Designing a minibinder against an archaeal glycine cleavage H protein

The target is a probable glycine cleavage system H protein from Archaea, or possibly one domain of it.

Target sequence: MANVKDGLLYNKSHIWAKIEDDKVTIGLSDYAQEQLGDISMVDLNYSGIVGTKVEQAKYSGNDPSSDPVPDISVESSKAVGDIFAPVSGEVVEVNKKLEDSPELVNTDCYGNGWLLKIKASALGAEKGNIMDAAAYKKFLSTL

The binder, a helical miniprotein of 73 residues, starts as: SEEAVYAYALGLRELAYFAKAYFKETGDIDLMEYVLEKLEELYNNLSESFKYYVVIESYYKKARKAVEKARAQ

Predicted structure:
Amino acid sequence: MANVKDGLLYNKSHIWAKIEDDKVTIGLSDYAQEQLGDISMVDLNYSGIVGTKVEQAKYSGNDPSSDPVPDISVESSKAVGDIFAPVSGEVVEVNKKLEDSPELVNTDCYGNGWLLKIKASALGAEKGNIMDAAAYKKFLSTL
Amino acid sequence: SEEAVYAYALGLRELAYFAKAYFKETGDIDLMEYVLEKLEELYNNLSESFKYYVVIESYYKKARKAVEKARAQ
Repeated sequence: MANVKDGLLYNKSHIWAKIEDDKVTIGLSDYAQEQLGDISMVDLNYSGIVGTKVEQAKYSGNDPSSDPVPDISVESSKAVGDIFAPVSGEVVEVNKKLEDSPELVNTDCYGNGWLLKIKASALGAEKGNIMDAAAYKKFLSTL
Repeated sequence: SEEAVYAYALGLRELAYFAKAYFKETGDIDLMEYVLEKLEELYNNLSESFKYYVVIESYYKKARKAVEKARAQ
């Protein structure tokens, strides 16, 4: 049973977003980390990701139809997961703890397992394109 | 063993990360190209039924894109 944290927004690629004004923290949902299994590496382009422009992920049905955040991934022995941004903007912070402690994505996905912080550029137009916790729970039930 | 092949691929993936940082610092692409060569060799010798095929394919494709991007700079 995957946990869904209230007060967050979610996209179909299972990325959560915590909105605090225009600063949006993102990470993997509990469902996403369960599907990946034990995380062996979190490659966030730690020295180069800040300043990167990202665009809100687009979907055709449940499948992404736009590009993931470039040059980053969350990796296990089972899969390599791309990160699809829930909001457009500029990356302003990366969780450097994950370079040495990738398991935080598994053990604390909604907390210390966060991935990036984005300064959102189009939040008013984009907020309605992603799911609140109740809608995300319903989305998970169809998978 | 399959686990030994995966451990090797993971080591190459970690080296890819270092090689990209090294290129950004120095302009020297040689380590990135070395990593790509080794991942390509590994990938080309795997069958699609290999336990870690999908993961190693992803490592190879990411290394290829990184080298292409670096060559364009």

The site on the target comprises the strand residues Ser40, Met41, Asp43, Ser73, Glu75, Ser76, Ala79 and Val80, with Ser77 and Lys78 in a loop. All structures here are models, and each statement about binding rests on a computed score for the interface, not on a measurement. Every mutant is built from and compared with the best design so far, the parent sequence.

What happens when the binder takes Y17E in helix 1 and K51E in a loop? Computed binding goes up, and this mutant becomes the parent sequence. The starting design has no reliable docking arrangement, whereas the mutant settles onto the site. Its Glu17 rests against the target's Met41, though near the like charge of Asp43, and its Glu51 makes no lasting contact. Since the changes come together, neither can claim the gain.

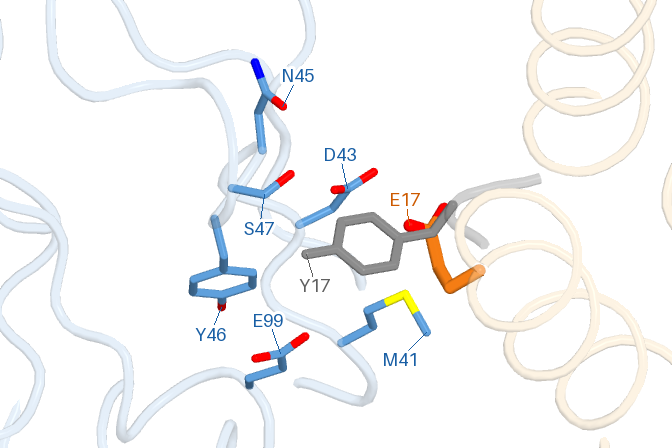
Y17E near the target's Met41 and Asp43, with the old side chain gray, the new one orange and target residues blue. In every panel, a dashed line is a polar contact in that particular model; the description keeps to bonds found in a majority of the models.

How does the binder respond to S58I in helix 3? The mutant is inferior by the computed score. Ser58 lies against the target's Val80, but with isoleucine the model cannot place the binder with confidence. A greasy side chain would seem to suit a valine neighbour, so shape may be the difficulty: isoleucine branches right beside the backbone.

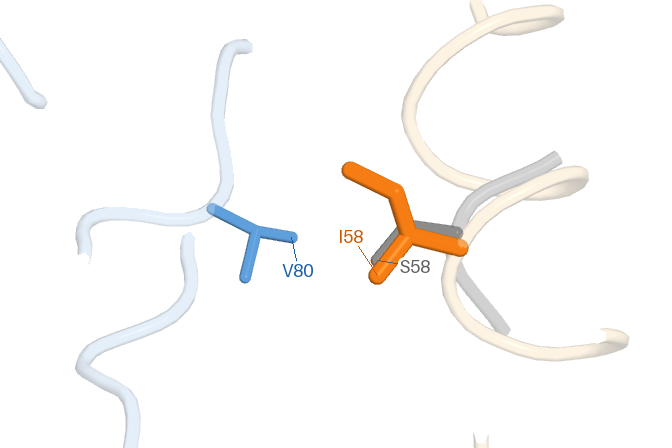
S58I beside the target's Val80.

And S58F, at the same position? Computed binding goes up, so Phe58 joins the parent sequence. The ring keeps the contact with the target's Val80 and also reaches Glu75. Elsewhere, the binder's Glu14 slips off Met41 and its Lys62 loses a hydrogen bond to Ser73. A flat ring covering both the valine and the glutamate's carbon stem probably outweighs those losses.

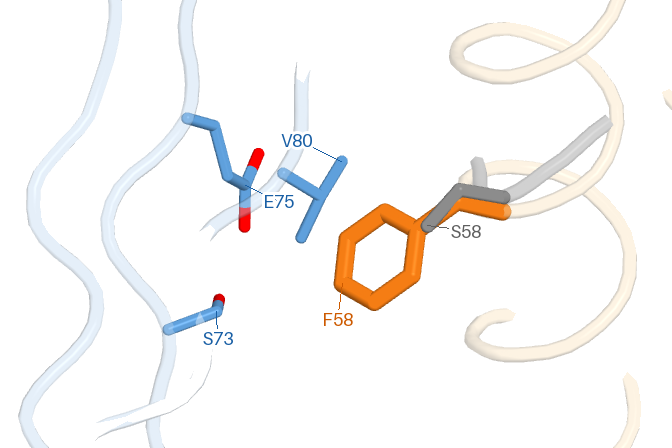
S58F with the target's Ser73, Glu75 and Val80.

What does V55A, about a turn earlier in helix 3, do? It sends computed binding down. Val55 nestles against the target's Lys78 and Ala79, while alanine touches only Ser77. The shorter side chain probably leaves space unfilled beside the target's loop.

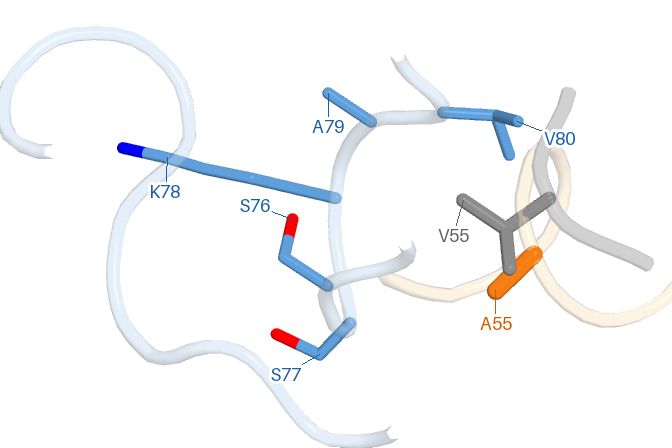
V55A beside the target's stretch from Ser76 to Val80.

Where does F58Y, which adds a hydroxyl to the ring, leave the design? By the predicted score it is inferior. Tyr58 still covers the target's Glu75 and Val80 and adds a hydrogen bond to Ser73, while the binder's Val55 gains contact with Ser77. These extra contacts do not explain the decline. Perhaps the hydroxyl pays more for leaving water than its bond returns.

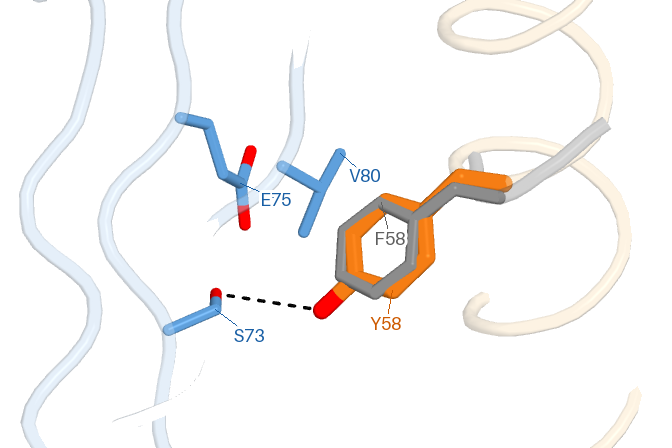
F58Y with the target's Ser73, Glu75 and Val80.

What follows from pairing R13M in helix 1 with Y52Q in the loop? Computed binding goes down steeply, and no dependable pose remains. In the parent sequence, Arg13 lies along the target's Met41 and forms salt bridges with Asp43 and Glu75, while Tyr52 leans on Ser77. Methionine cannot pair with acids and glutamine has no ring, so either loss could matter.

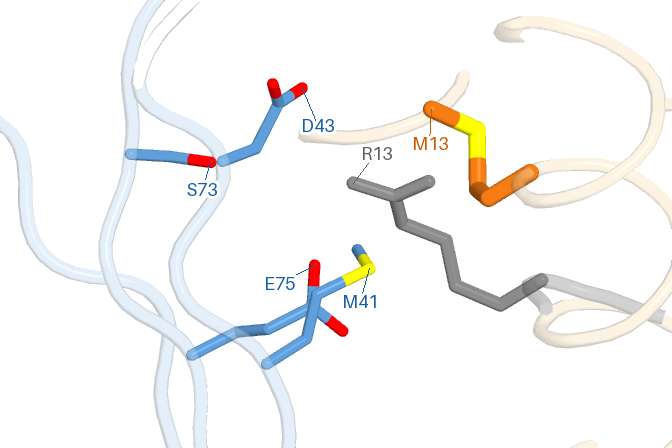
R13M with the target's Met41, Asp43, Ser73 and Glu75.

How do E17R and V55I fare together? Computed binding goes down, and the binder shifts on the target. Arg17 trades the glutamate's charge conflict for a salt bridge with the target's Asp43, touches Asn45 and hydrogen-bonds to the backbone of Asp71. Ile55, however, only grazes the target, without the valine's hold on Lys78 and Ala79.

The shift has wider effects. The binder's Lys20 pairs with the target's Asp71 and its Phe58 meets Ser73, but its Glu14 now nears the like-charged Asp43. The binder's Tyr6 and Tyr52 also leave Ser77, and its Leu10 leaves Ser40. An attractive new charge pair can evidently come with a poorer fit overall.

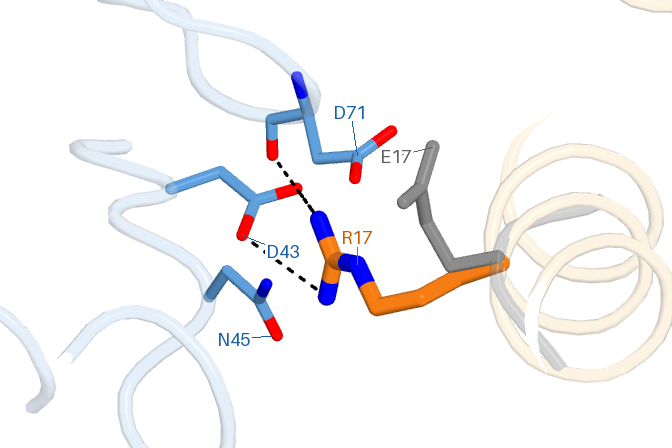
E17R with the target's Asp43, Asn45 and Asp71, the parent binder laid onto the mutant's pose.

What about L10E, in helix 1? This mutant is far inferior by the computed score. Leu10 sits against the target's Ser40, and with glutamate there the binder finds no convincing position. A likely reason is that a nonpolar contact gives way to a charge, which is costly to bury and faces an already acidic site.

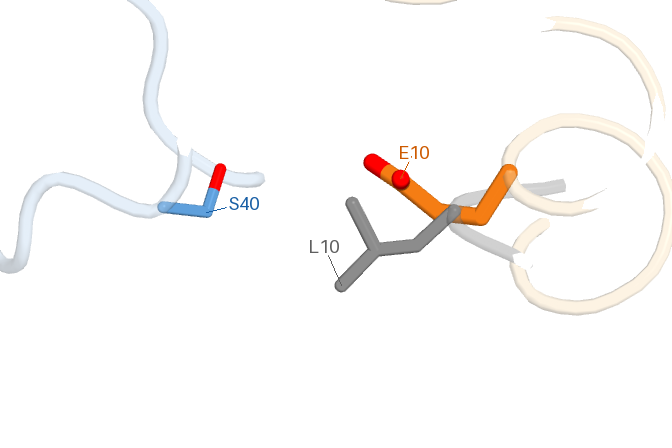
L10E beside the target's Ser40.

Suppose helix 3 carries both V55I and F58I: what then? Computed binding goes down a long way. The contacts of Val55 with the target's Lys78 and Ala79, and of Phe58 with Glu75 and Val80, give way to an uncertain pose. Isoleucine at 58 has already fared poorly alone, which makes it a suspect, though Ile55 may contribute.

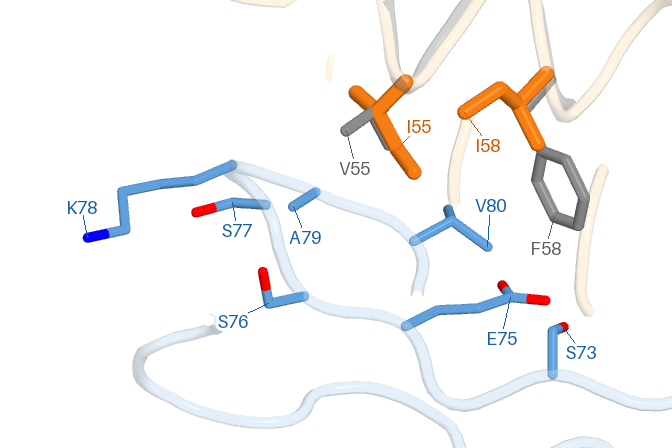
V55I and F58I along the target's Ser73 and Glu75 to Val80.

What does R13L do on its own? Computed binding goes down sharply, and the model loses confidence in the pose. Leucine could in principle rest on the target's Met41, but it cannot replace the salt bridges to Asp43 and Glu75. This single change shows that Arg13 matters, probably because it combines a long carbon stem with a positive tip.

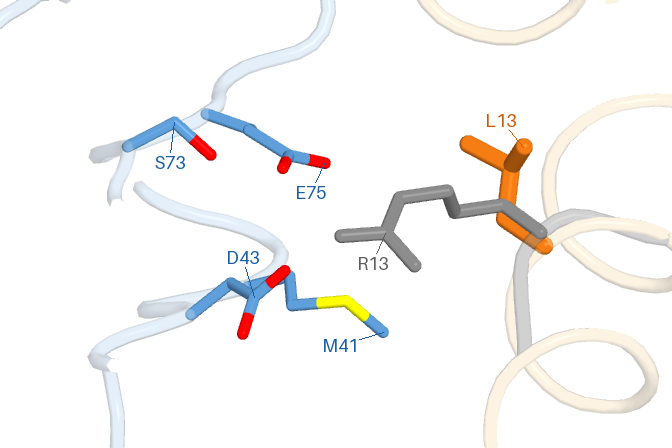
R13L with the target's Met41, Asp43 and Glu75, the mutant laid onto the parent's pose.

What comes of combining F58Y with K62R, a turn further along helix 3? The predicted score marks the pair as far inferior, with no trustworthy pose. In the parent sequence, Phe58 covers the target's Glu75 and Val80, and Lys62 forms a salt bridge with Asp43. F58Y alone costs less and keeps its pose, so arginine seems to add harm despite preserving the charge. Its broader tip may fit badly, at least beside tyrosine.

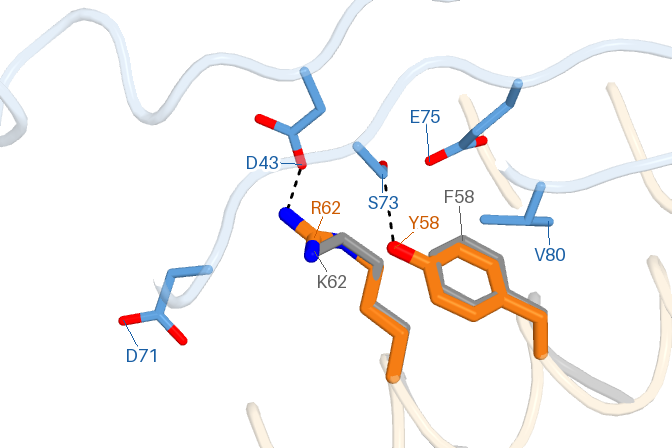
F58Y and K62R with the target's Asp43, Ser73, Glu75 and Val80.

And if F58Y comes with A9G in helix 1? Computed binding goes down. Neither alanine nor glycine at 9 keeps a contact with the target. Tyr58 retains the ring's contacts and hydrogen-bonds to the target's Ser73 and Glu75, yet again polar bonds bring no advantage. Glycine can loosen a helix, but the tyrosine may be enough to account for this result.

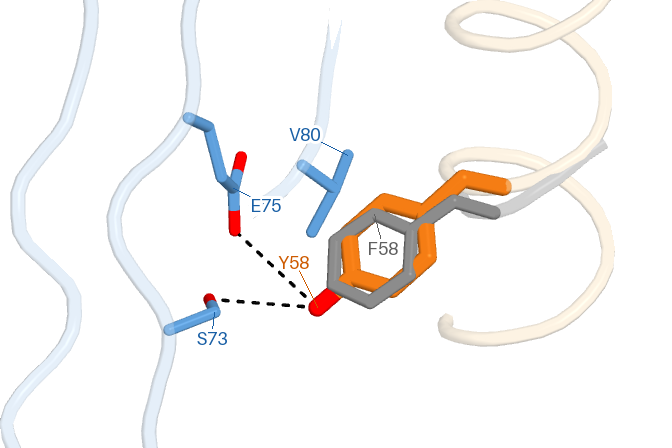
F58Y, here accompanied by A9G, with the target's Ser73, Glu75 and Val80.

What is the effect of reversing a charge with K62E? The mutant comes out inferior by the computed score. Lys62 pairs with the target's Asp43, whereas Glu62 holds on to nothing. The binder stays docked, which suggests that this salt bridge helps but is less critical than those of Arg13.

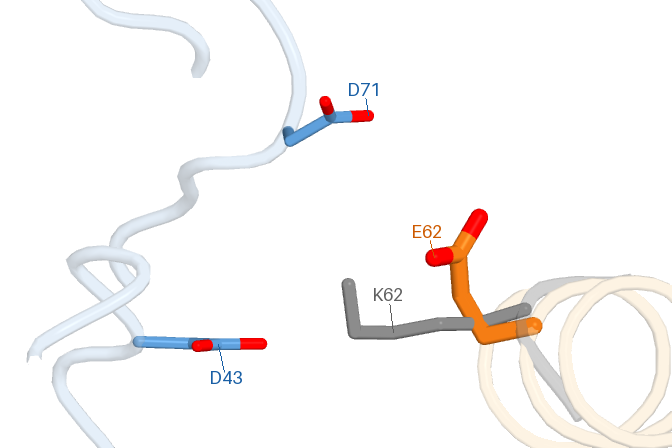
K62E with the target's Asp43 and Asp71.

How much does E14D, which shortens a helix 1 side chain by one carbon, matter? Computed binding goes down markedly, and the pose becomes unreliable. Glu14 only brushes the target's Met41, so the contacts do not explain so large a fall. Aspartate is less comfortable in helices and holds its charge closer to the backbone, either of which might disturb this face.

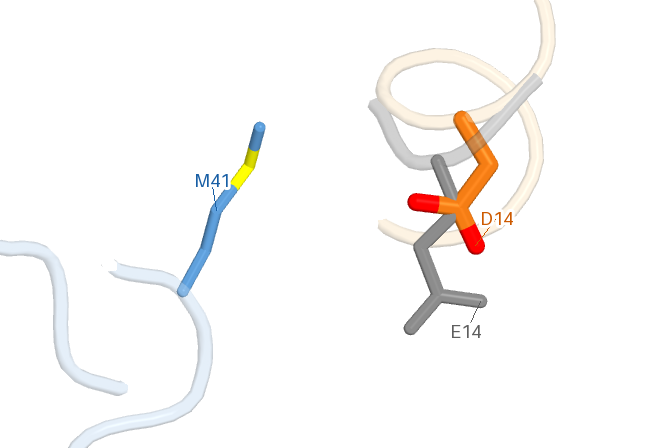
E14D beside the target's Met41.

What do Y6F in helix 1 and Y52H in the loop do together? Computed binding goes up substantially, and both enter the parent sequence. Both tyrosines lean on the target's Ser77, and both new rings keep that contact. His52 adds a hydrogen bond to the backbone of Ser77, and the binder's Val55 now touches that serine too. The target's loop seems more snugly held, although the credit cannot be divided between the changes.

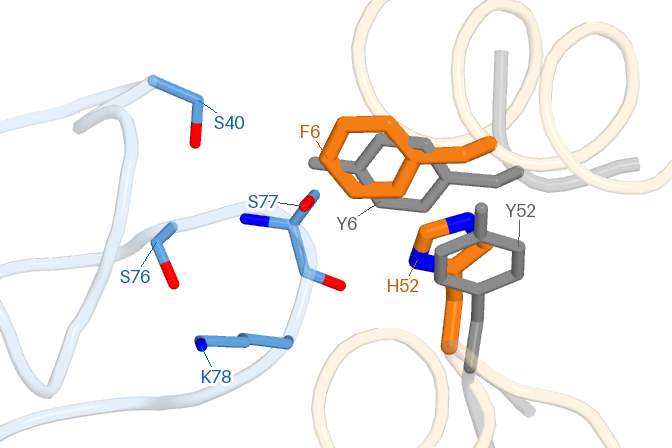
Y6F and Y52H with the target's Ser40, Ser76, Ser77 and Lys78.

What about F23Y, further along helix 1? Computed binding stays about level, and the parent sequence keeps Phe23. Neither ring makes a sustained contact with the target, so the added hydroxyl presumably has little to affect.

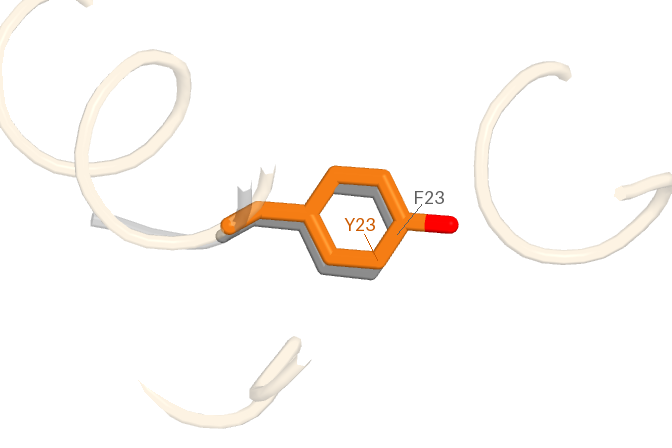
F23Y, with no target residue close enough to be drawn.

How does the binder take R13Q with F58M? By the computed score this mutant is greatly inferior, and its placement is uncertain. Glutamine lacks the charge with which Arg13 engages the target's Asp43 and Glu75, and methionine lacks the flat ring that Phe58 lays over Glu75 and Val80. The result fits the earlier losses of Arg13, so it says little about methionine alone.

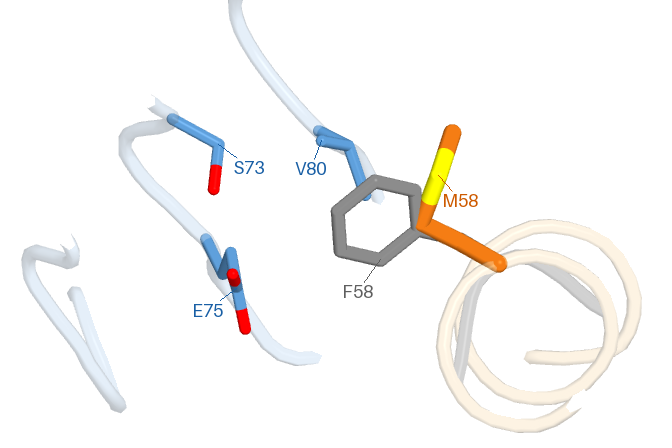
F58M with the target's Ser73, Glu75 and Val80, the mutant laid onto the parent's pose.

What happens with F50N, in the binder's loop? Computed binding goes up, and Asn50 is carried forward. Neither residue has a persistent contact with the target, so the interface offers no direct explanation. Asparagine often suits turns, and it may help shape the loop that presents His52.

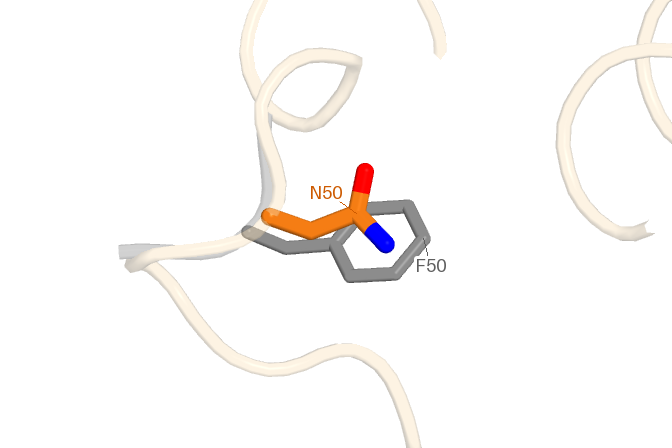
F50N, with no target residue near enough to be drawn.

That mutant is the best design overall. It carries Y6F, Y17E, F50N, K51E, Y52H and S58F, has a confidently modelled interface, and is far superior to the start by the predicted score.

Final sequence: SEEAVFAYALGLRELAEFAKAYFKETGDIDLMEYVLEKLEELYNNLSESNEHYVVIEFYYKKARKAVEKARAQ

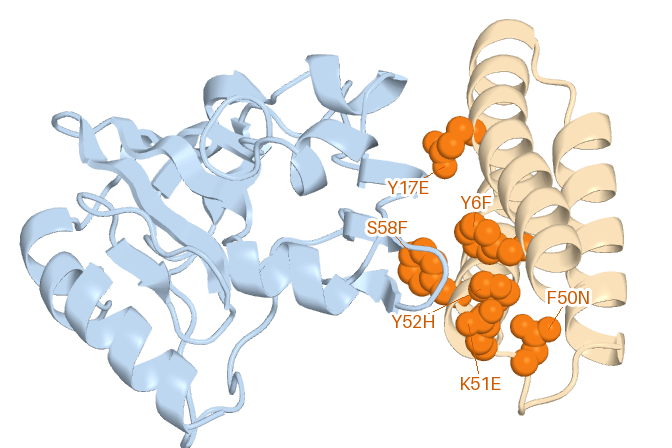
The final complex, target pale blue and binder pale orange, with side chains that differ from the start as orange spheres.

What, then, does this target want from a binder? The predictions favor positive charge facing its acids: above all Arg13, which spans Asp43 and Glu75 while lying on Met41, supported by Lys62 at Asp43. They favor nonpolar side chains of particular shapes, with Leu10 on the target's Ser40, Val55 against Ser77 to Ala79, and Phe58 over Glu75 and Val80. Around the target's Ser77 they favor the pairing of Phe6 with His52, a ring that can hydrogen-bond to the backbone. Asn50 is preferred away from the interface, and Glu17 is tolerated near the target's Asp43, though never tested alone.

The predictions argue against removing the charge at binder position 13, putting an acid at 10 or 62, shortening Glu14 or Val55, and using isoleucine or tyrosine at 58. Arginine at 17 or 62 and isoleucine at 55 are doubtful, having appeared only in inferior double mutants. An added hydrogen bond or salt bridge is no guarantee of better computed binding, and the models favor keeping the close fit around it.